User: The target is a metalloregulator ArsR/SmtB family transcription factor from Chloroflexota.

Target sequence: MNPVQLDADRLAAMLRALSNPVRLEIIRTLAHVGEQQCIDLTRETDLAQSTVSEHLRVLKDAGLIQPCGPGPRSGYCIRADALLWLKQALIAL

Starting minibinder: SPSRGTPAGRRERRREAFEAEVELLIDMAKAAMPFVLLIQRIQRKIRRLVRRNGPKSPKTRRITRKEMKKLAKRRKVYRKRLAKVLKAAQ

Modelled complex:
Amino acid sequence: MNPVQLDADRLAAMLRALSNPVRLEIIRTLAHVGEQQCIDLTRETDLAQSTVSEHLRVLKDAGLIQPCGPGPRSGYCIRADALLWLKQALIAL
Amino acid sequence: SPSRGTPAGRRERRREAFEAEVELLIDMAKAAMPFVLLIQRIQRKIRRLVRRNGPKSPKTRRITRKEMKKLAKRRKVYRKRLAKVLKAAQ
Repeated sequence: MNPVQLDADRLAAMLRALSNPVRLEIIRTLAHVGEQQCIDLTRETDLAQSTVSEHLRVLKDAGLIQPCGPGPRSGYCIRADALLWLKQALIAL
Repeated sequence: SPSRGTPAGRRERRREAFEAEVELLIDMAKAAMPFVLLIQRIQRKIRRLVRRNGPKSPKTRRITRKEMKKLAKRRKVYRKRLAKVLKAAQ
């Protein structure tokens, strides 16, 4: 049995995280710079830092992004394993 | 713009492919979401019924098993519809 095909809770959590226009803009910004590229999102949006931090937390808790880069104020990148899992879950159905 | 065969050209093609893949996944996710949420609700209800199906009366257990079978059939219908929608979106 393939747990990915039956894990509707994980899939729904990811889809809910992607259902907000601000979080979609964050994902698109990360995608634009490329796979495995770390970016400081507070410099890439017009939104207040507290608003950006909230959305980053939601995306991180859904498993879509991870902190990266050196030091305590590192940026974020898309988790390649999460994208692969999501692709496989959506295509295998 | 870098030539296709150079290291810079290969990096740019990989970047473009990744961005396109993410956009496709976003589109597929939007198409899938209503069905995934329906399936999640059904699976959660089945899990709840399984937890309750312990030391109840034989009649109550039989009714609960019938309800779980109906939910499983409905889940299968939604999974087939989800697969169809995703195939069309690719």

Reply: All structures and outcomes here are model predictions, with no experimental testing behind them.

User: What does E19M do to the binder?

Reply: Predicted binding is about the same. Methionine rests against the target's A31 and H32, as glutamate does, but gives up the hydrogen bond to H32, which seems dispensable. The starting design stays.

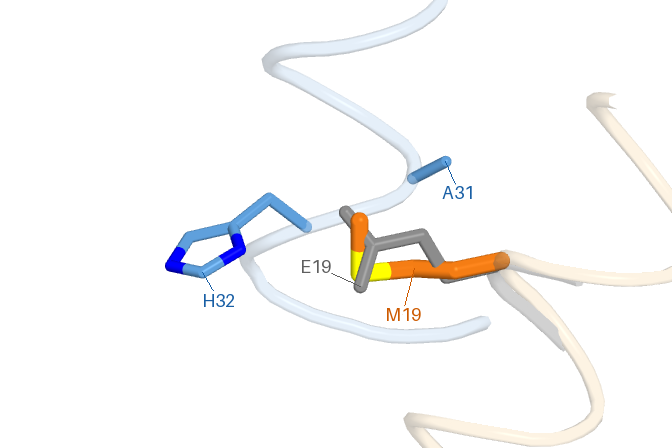
E19M beside the target's A31 and H32, with the old side chain gray, the new one orange and target residues blue. The close-ups each come from a single predicted structure, whose polar contacts are dashed; the discussion ignores those that don't recur across predictions.

User: How about L25N+V36W?

Reply: The pair leaves predicted binding essentially unchanged and is not kept. N25 trades packing on the target's K87 for a hydrogen bond to its backbone, and touches L83 and L86. W36 keeps valine's contacts with the target's L11, A12 and L15 and adds A8 and L93, but the binder's Q40 loses its hydrogen bond to target D9. Gains and losses may cancel.

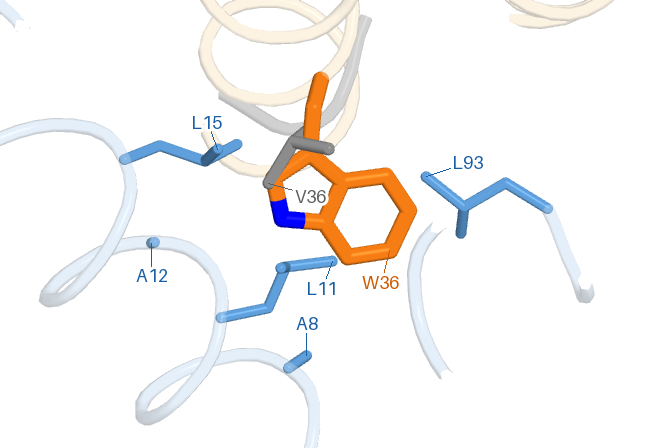
V36W with the target's A8, L11, A12, L15 and L93.

User: And Q40E?

Reply: It is predicted to bind worse. Glutamine touches the target's A8 and hydrogen-bonds to D9. Glutamate gains a salt bridge with target R16 but puts negative charge beside D9, and the binder's R44 loses its salt bridge to that aspartate. Repulsion probably outweighs the new pairing.

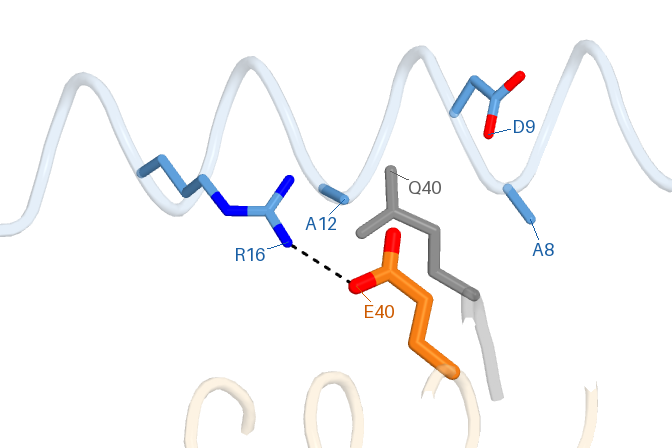
Q40E with the target's A8, D9, A12 and R16.

User: What happens with M33L+F35Y?

Reply: This version is predicted to bind better and becomes the best design so far. Methionine lies against the target's L15, R16 and S19, while leucine touches only L15. Neither residue at binder position 35 makes a steady target contact. The less flexible leucine may cost less to hold in place, but the contacts do not explain the gain, and neither substitution can be credited alone.

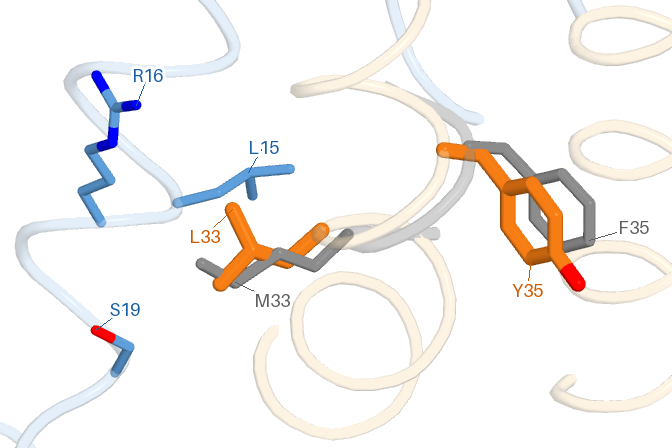
M33L+F35Y with the target's L15, R16 and S19.

User: What if S3R+L33V is added to that?

Reply: The design is predicted to bind worse, so L33 stays. Binder position 3, in a loop, has no steady target contact either way. Valine still touches the target's L15, while the binder's R44 now sits near the like-charged target R16. That repulsion, or valine's poorer fit to a helix, could contribute.

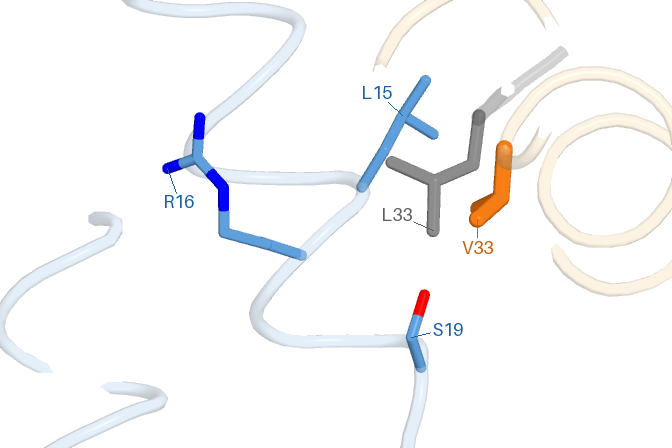
L33V with the target's L15, R16 and S19.

User: What about A29R+L37I?

Reply: Predicted binding holds level, and the pair is not carried forward. Alanine only grazes the target's L15, L18 and L90, whereas arginine settles against L15 and L18. I37 touches target R16 just as leucine does. Burying a charge among leucines might offset the extra packing.

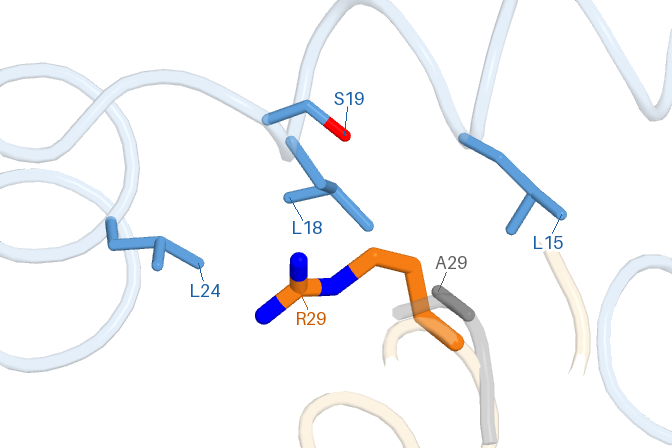
A29R with the target's L15, L18, S19 and L24.

User: How does R15K+E19Q fare?

Reply: It is predicted to bind about as well, so nothing is replaced. K15 loses arginine's hydrogen bond to the backbone of target H32 but lies along H32, V33 and G34. Q19 leaves target A31 and now bonds to the H32 backbone, perhaps compensating.

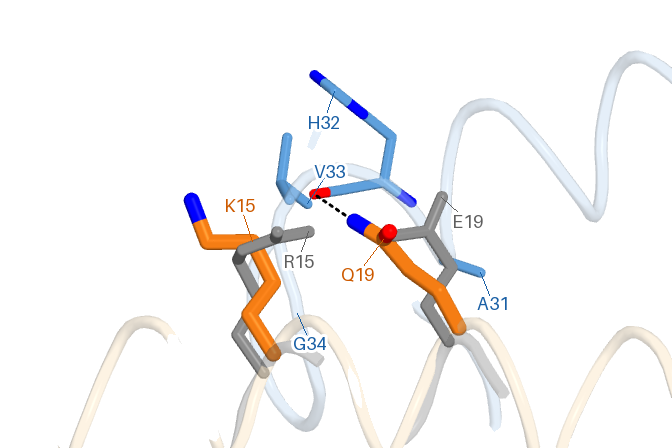
R15K+E19Q with the target's A31, H32, V33 and G34.

User: What does E23Y do?

Reply: There is no real change in predicted binding, and E23 stays. Tyrosine keeps glutamate's packing against the target's R28 but cannot form its salt bridge, and the binder's I26 loses touch with R28. An aromatic ring can interact favorably with arginine, which may make up the difference.

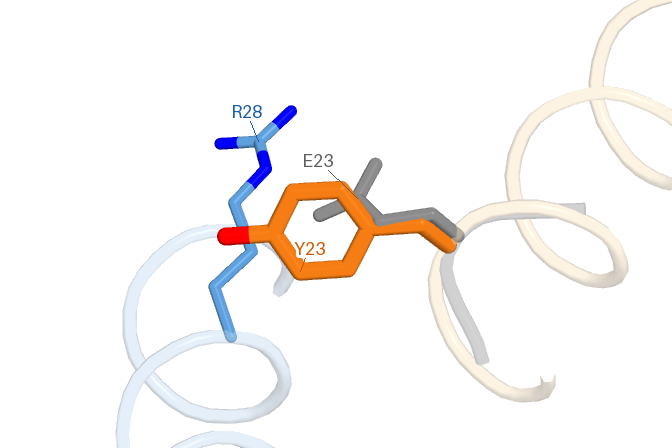
E23Y beside the target's R28.

User: And V22P?

Reply: Proline is predicted to bind worse. Valine's contact with the target's A31 disappears, the binder's F18 also leaves A31, and its R15 lets go of target H32 and V33. Proline lacks the backbone NH that a helix needs, so it probably distorts this stretch of the first helix.

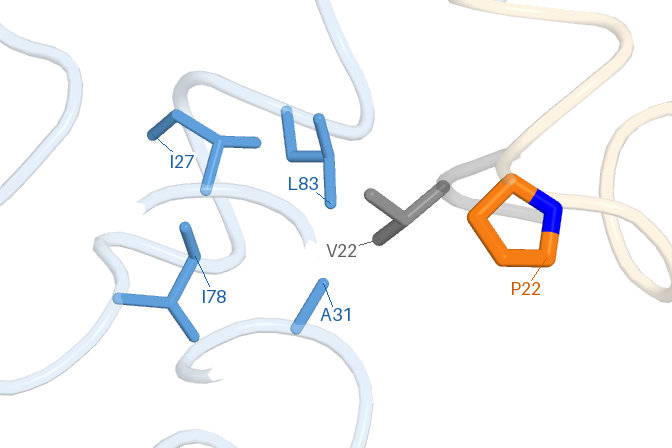
V22P with the target's I27, A31, I78 and L83.

User: What comes of A8R+V36L?

Reply: Together they are predicted to bind worse. Binder position 8 has no steady target contact before or after. L36 keeps the target's L11 and A12 but loses L15, and the binder's R44 and R47 both lose their salt bridges to target D9. Size alone is an unlikely cause, since tryptophan is tolerated at 36 alongside L25N. Leucine's shape may shift the helix, though A8R could also matter.

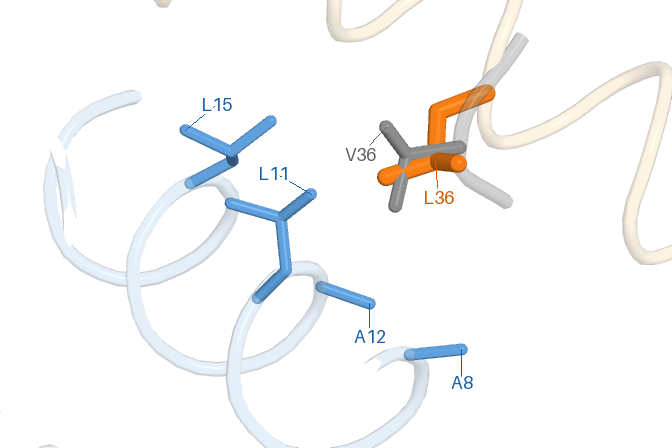
V36L with the target's A8, L11, A12 and L15.

User: What about reversing a charge with E19R?

Reply: Predicted binding is much the same, so E19 stays. Arginine still lies on the target's A31 and H32, and it takes over the hydrogen bond to the H32 backbone from the binder's R15. Charge seems to matter little at this position.

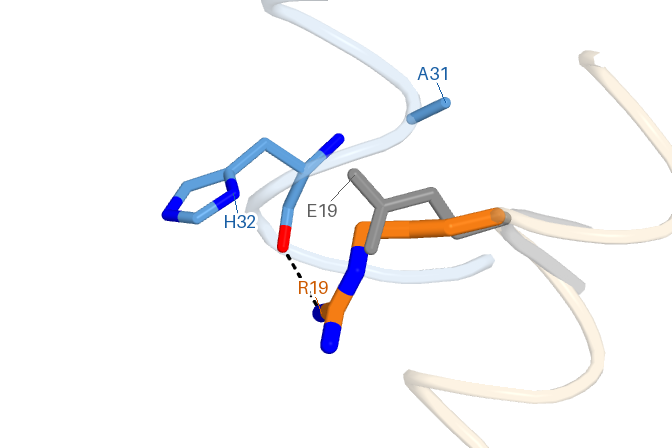
E19R beside the target's A31 and H32.

User: How does R47V turn out?

Reply: It is predicted to bind better and is now the best design so far. Arginine's salt bridge to the target's D9 goes, and valine makes no steady target contact. Elsewhere, the binder's L25, M28 and Y35 gain contacts with target L86, K87 and L93, respectively, while its L82 and L86 lose some packing. The binder may seat more favorably, but the local contacts do not explain the gain.

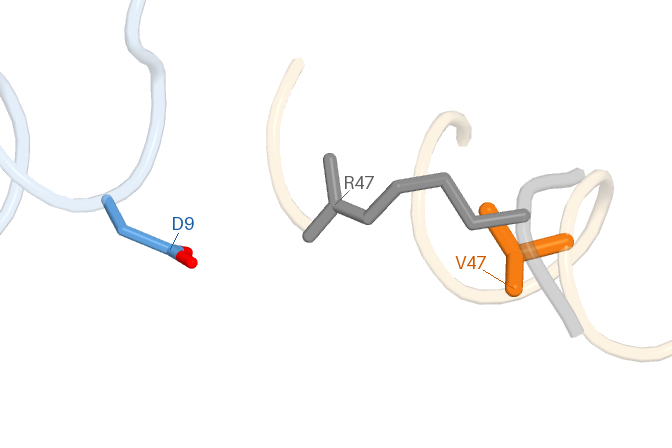
R47V near the target's D9.

User: What does R15Y+R79F do from there?

Reply: The pair is predicted to bind worse. Y15 gives up arginine's hydrogen bonds to the target's H32 and packing on H32 and V33, touching only G34. On the second helix, F79 swaps a hydrogen bond to the backbone of target I91 for packing on L6 and L93. Either polar loss could be responsible.

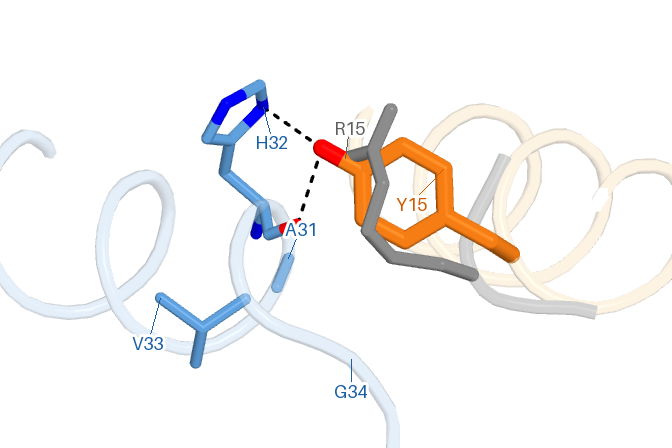
R15Y with the target's A31, H32, V33 and G34.

User: And E19Q on its own?

Reply: Predicted binding barely moves, and the substitution is not kept. Glutamine preserves the packing on the target's A31 and H32 and the hydrogen bond to H32, although the binder's R15 loses its bond to that histidine's side chain. Position 19 appears to accept varied long side chains.

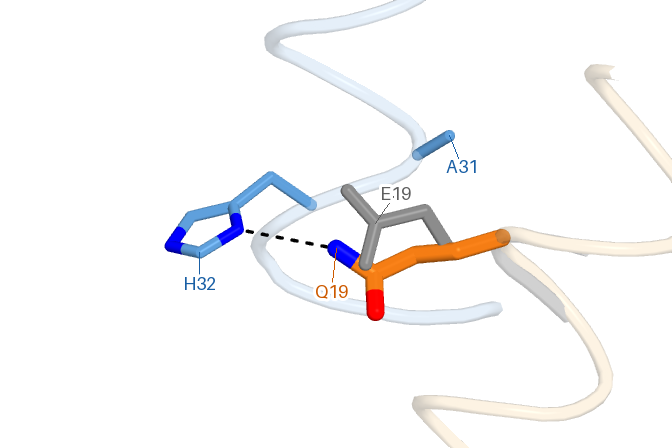
E19Q beside the target's A31 and H32.

User: What happens with I26L+L37I?

Reply: This design is predicted to bind worse. L26 adds the target's L18 and I27 to isoleucine's contacts with L24 and R28, while I37 now only brushes target R16. The binder's E21 and M28 lose packing on target K87, and its E23 on R28. L37I is tolerated alongside A29R, so position 26 is the likelier cause, though this round does not isolate it.

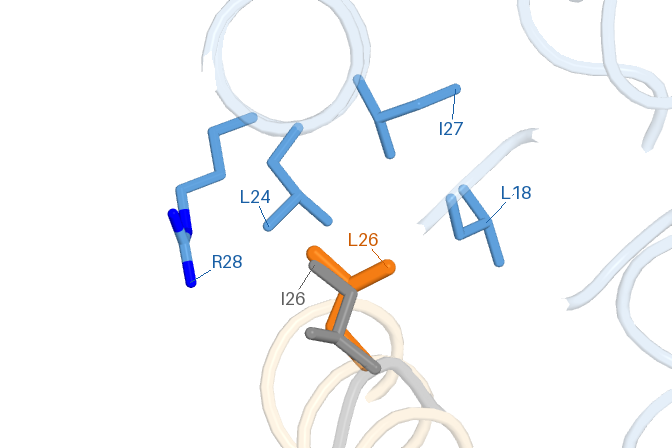
I26L with the target's L18, L24, I27 and R28.

User: How about M28I+R44H?

Reply: Predicted binding is comparable, and the pair is set aside. I28 keeps methionine's contacts with the target's L90 and I91 but loses K87. H44 replaces the salt bridge to target D9 with a hydrogen bond. Retaining hydrophobic cover and a partner for the aspartate may be enough.

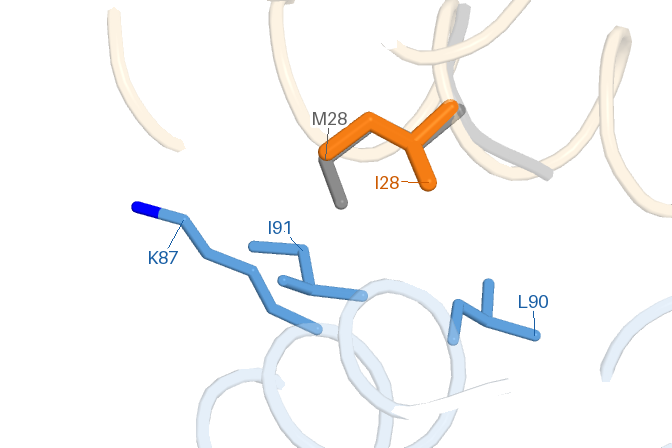
M28I with the target's K87, L90 and I91.

User: What does I26F do?

Reply: It is predicted to bind far worse. Phenylalanine keeps the target's L24 and R28 and adds I27, but the binder's L25 and M28 lose target L86 and K87. As with leucine, reaching more neighbors does not help. This site probably suits isoleucine's shape, with other shapes disturbing the surrounding packing.

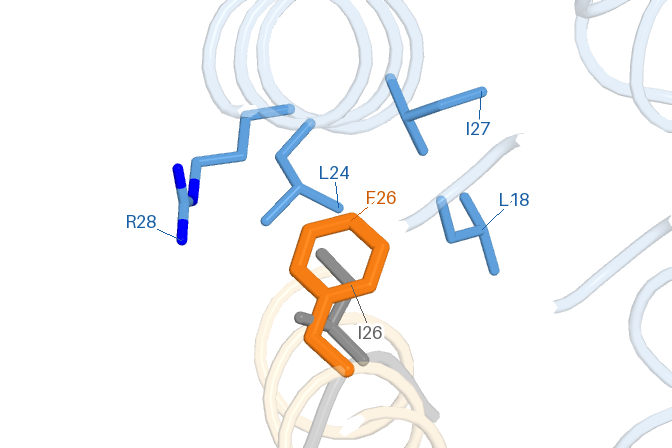
I26F with the target's L18, L24, I27 and R28.

User: And R15M+Q40E?

Reply: The combination is predicted to bind much worse. M15 loses arginine's hydrogen bonds to the target's H32 and scarcely reaches H32 or V33. E40 again exchanges a hydrogen bond to target D9 for repulsion, despite pairing with R16. Q40E is already unfavorable alone in an earlier design, and losing the hold on H32 may compound it.

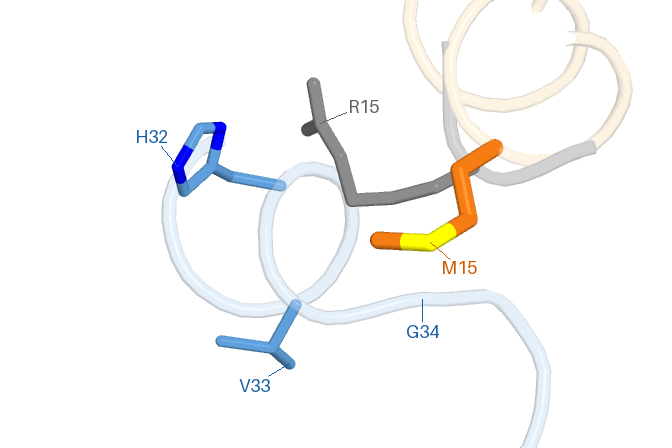
R15M with the target's H32, V33 and G34.

User: What about F18W?

Reply: Tryptophan is predicted to bind worse. It keeps phenylalanine's contacts with the target's A31, G34, E35, I78 and L83 and adds A80. However, the binder's E21 and M28 lose packing on target K87, and its Y35 leaves L93 as V36 and R79 move onto it. The larger ring may nudge the binder out of its preferred position.

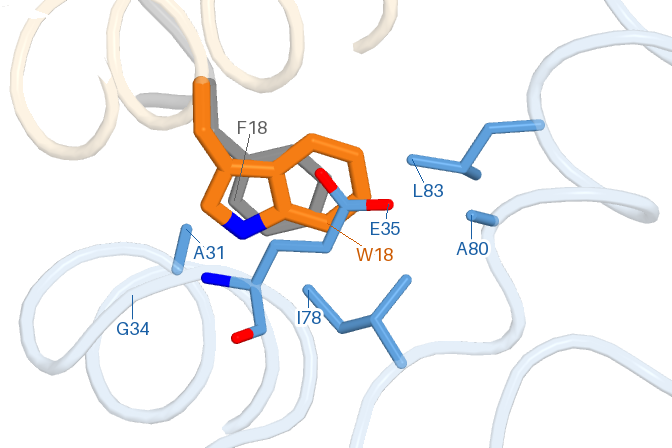
F18W with the target's A31, G34, E35, I78, A80 and L83.

User: Which design is best overall?

Reply: The one carrying M33L+F35Y+R47V. It is predicted to bind far better than the start, with a confidently modelled interface.

Final sequence: SPSRGTPAGRRERRREAFEAEVELLIDMAKAALPYVLLIQRIQRKIVRLVRRNGPKSPKTRRITRKEMKKLAKRRKVYRKRLAKVLKAAQ

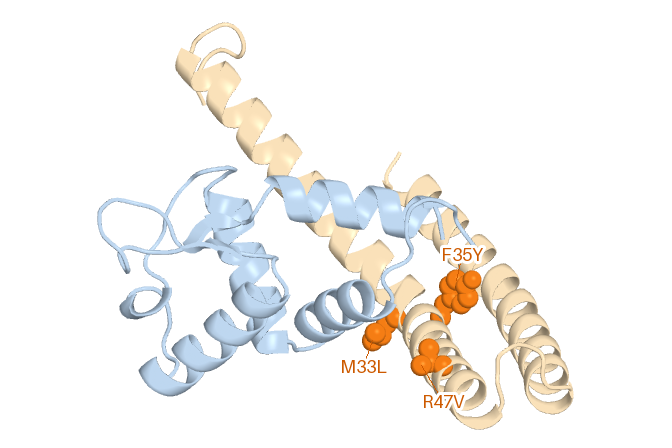
The final complex, with the target pale blue, the binder pale orange and side chains that differ from the start as orange spheres.

User: What does this target want from a binder?

Reply: The predictions favor an unbroken first helix with closely fitted hydrophobic side chains: F18 against the target's A31, I78 and L83, V22 against A31, and I26 against L24 and R28. Further along, the binder's L33 and V36 cover target L15, while L25 and M28 meet the stretch from target L83 to I91. The second helix adds hydrogen bonds from R75, Y78 and R79 to the backbone of the target's C-terminal end.

At the edges, they favor a long, positively charged hydrogen-bond donor at binder position 15, near target H32, and neutral glutamine at 40 beside target D9. Positions 19 and 23 are permissive, and valine at 47 is preferred to a salt-bridging arginine. They disfavor proline at 22, negative charge at 40, a larger ring at 18 and phenylalanine, or probably leucine, at 26. Extra contacts alone do not reliably improve predicted binding.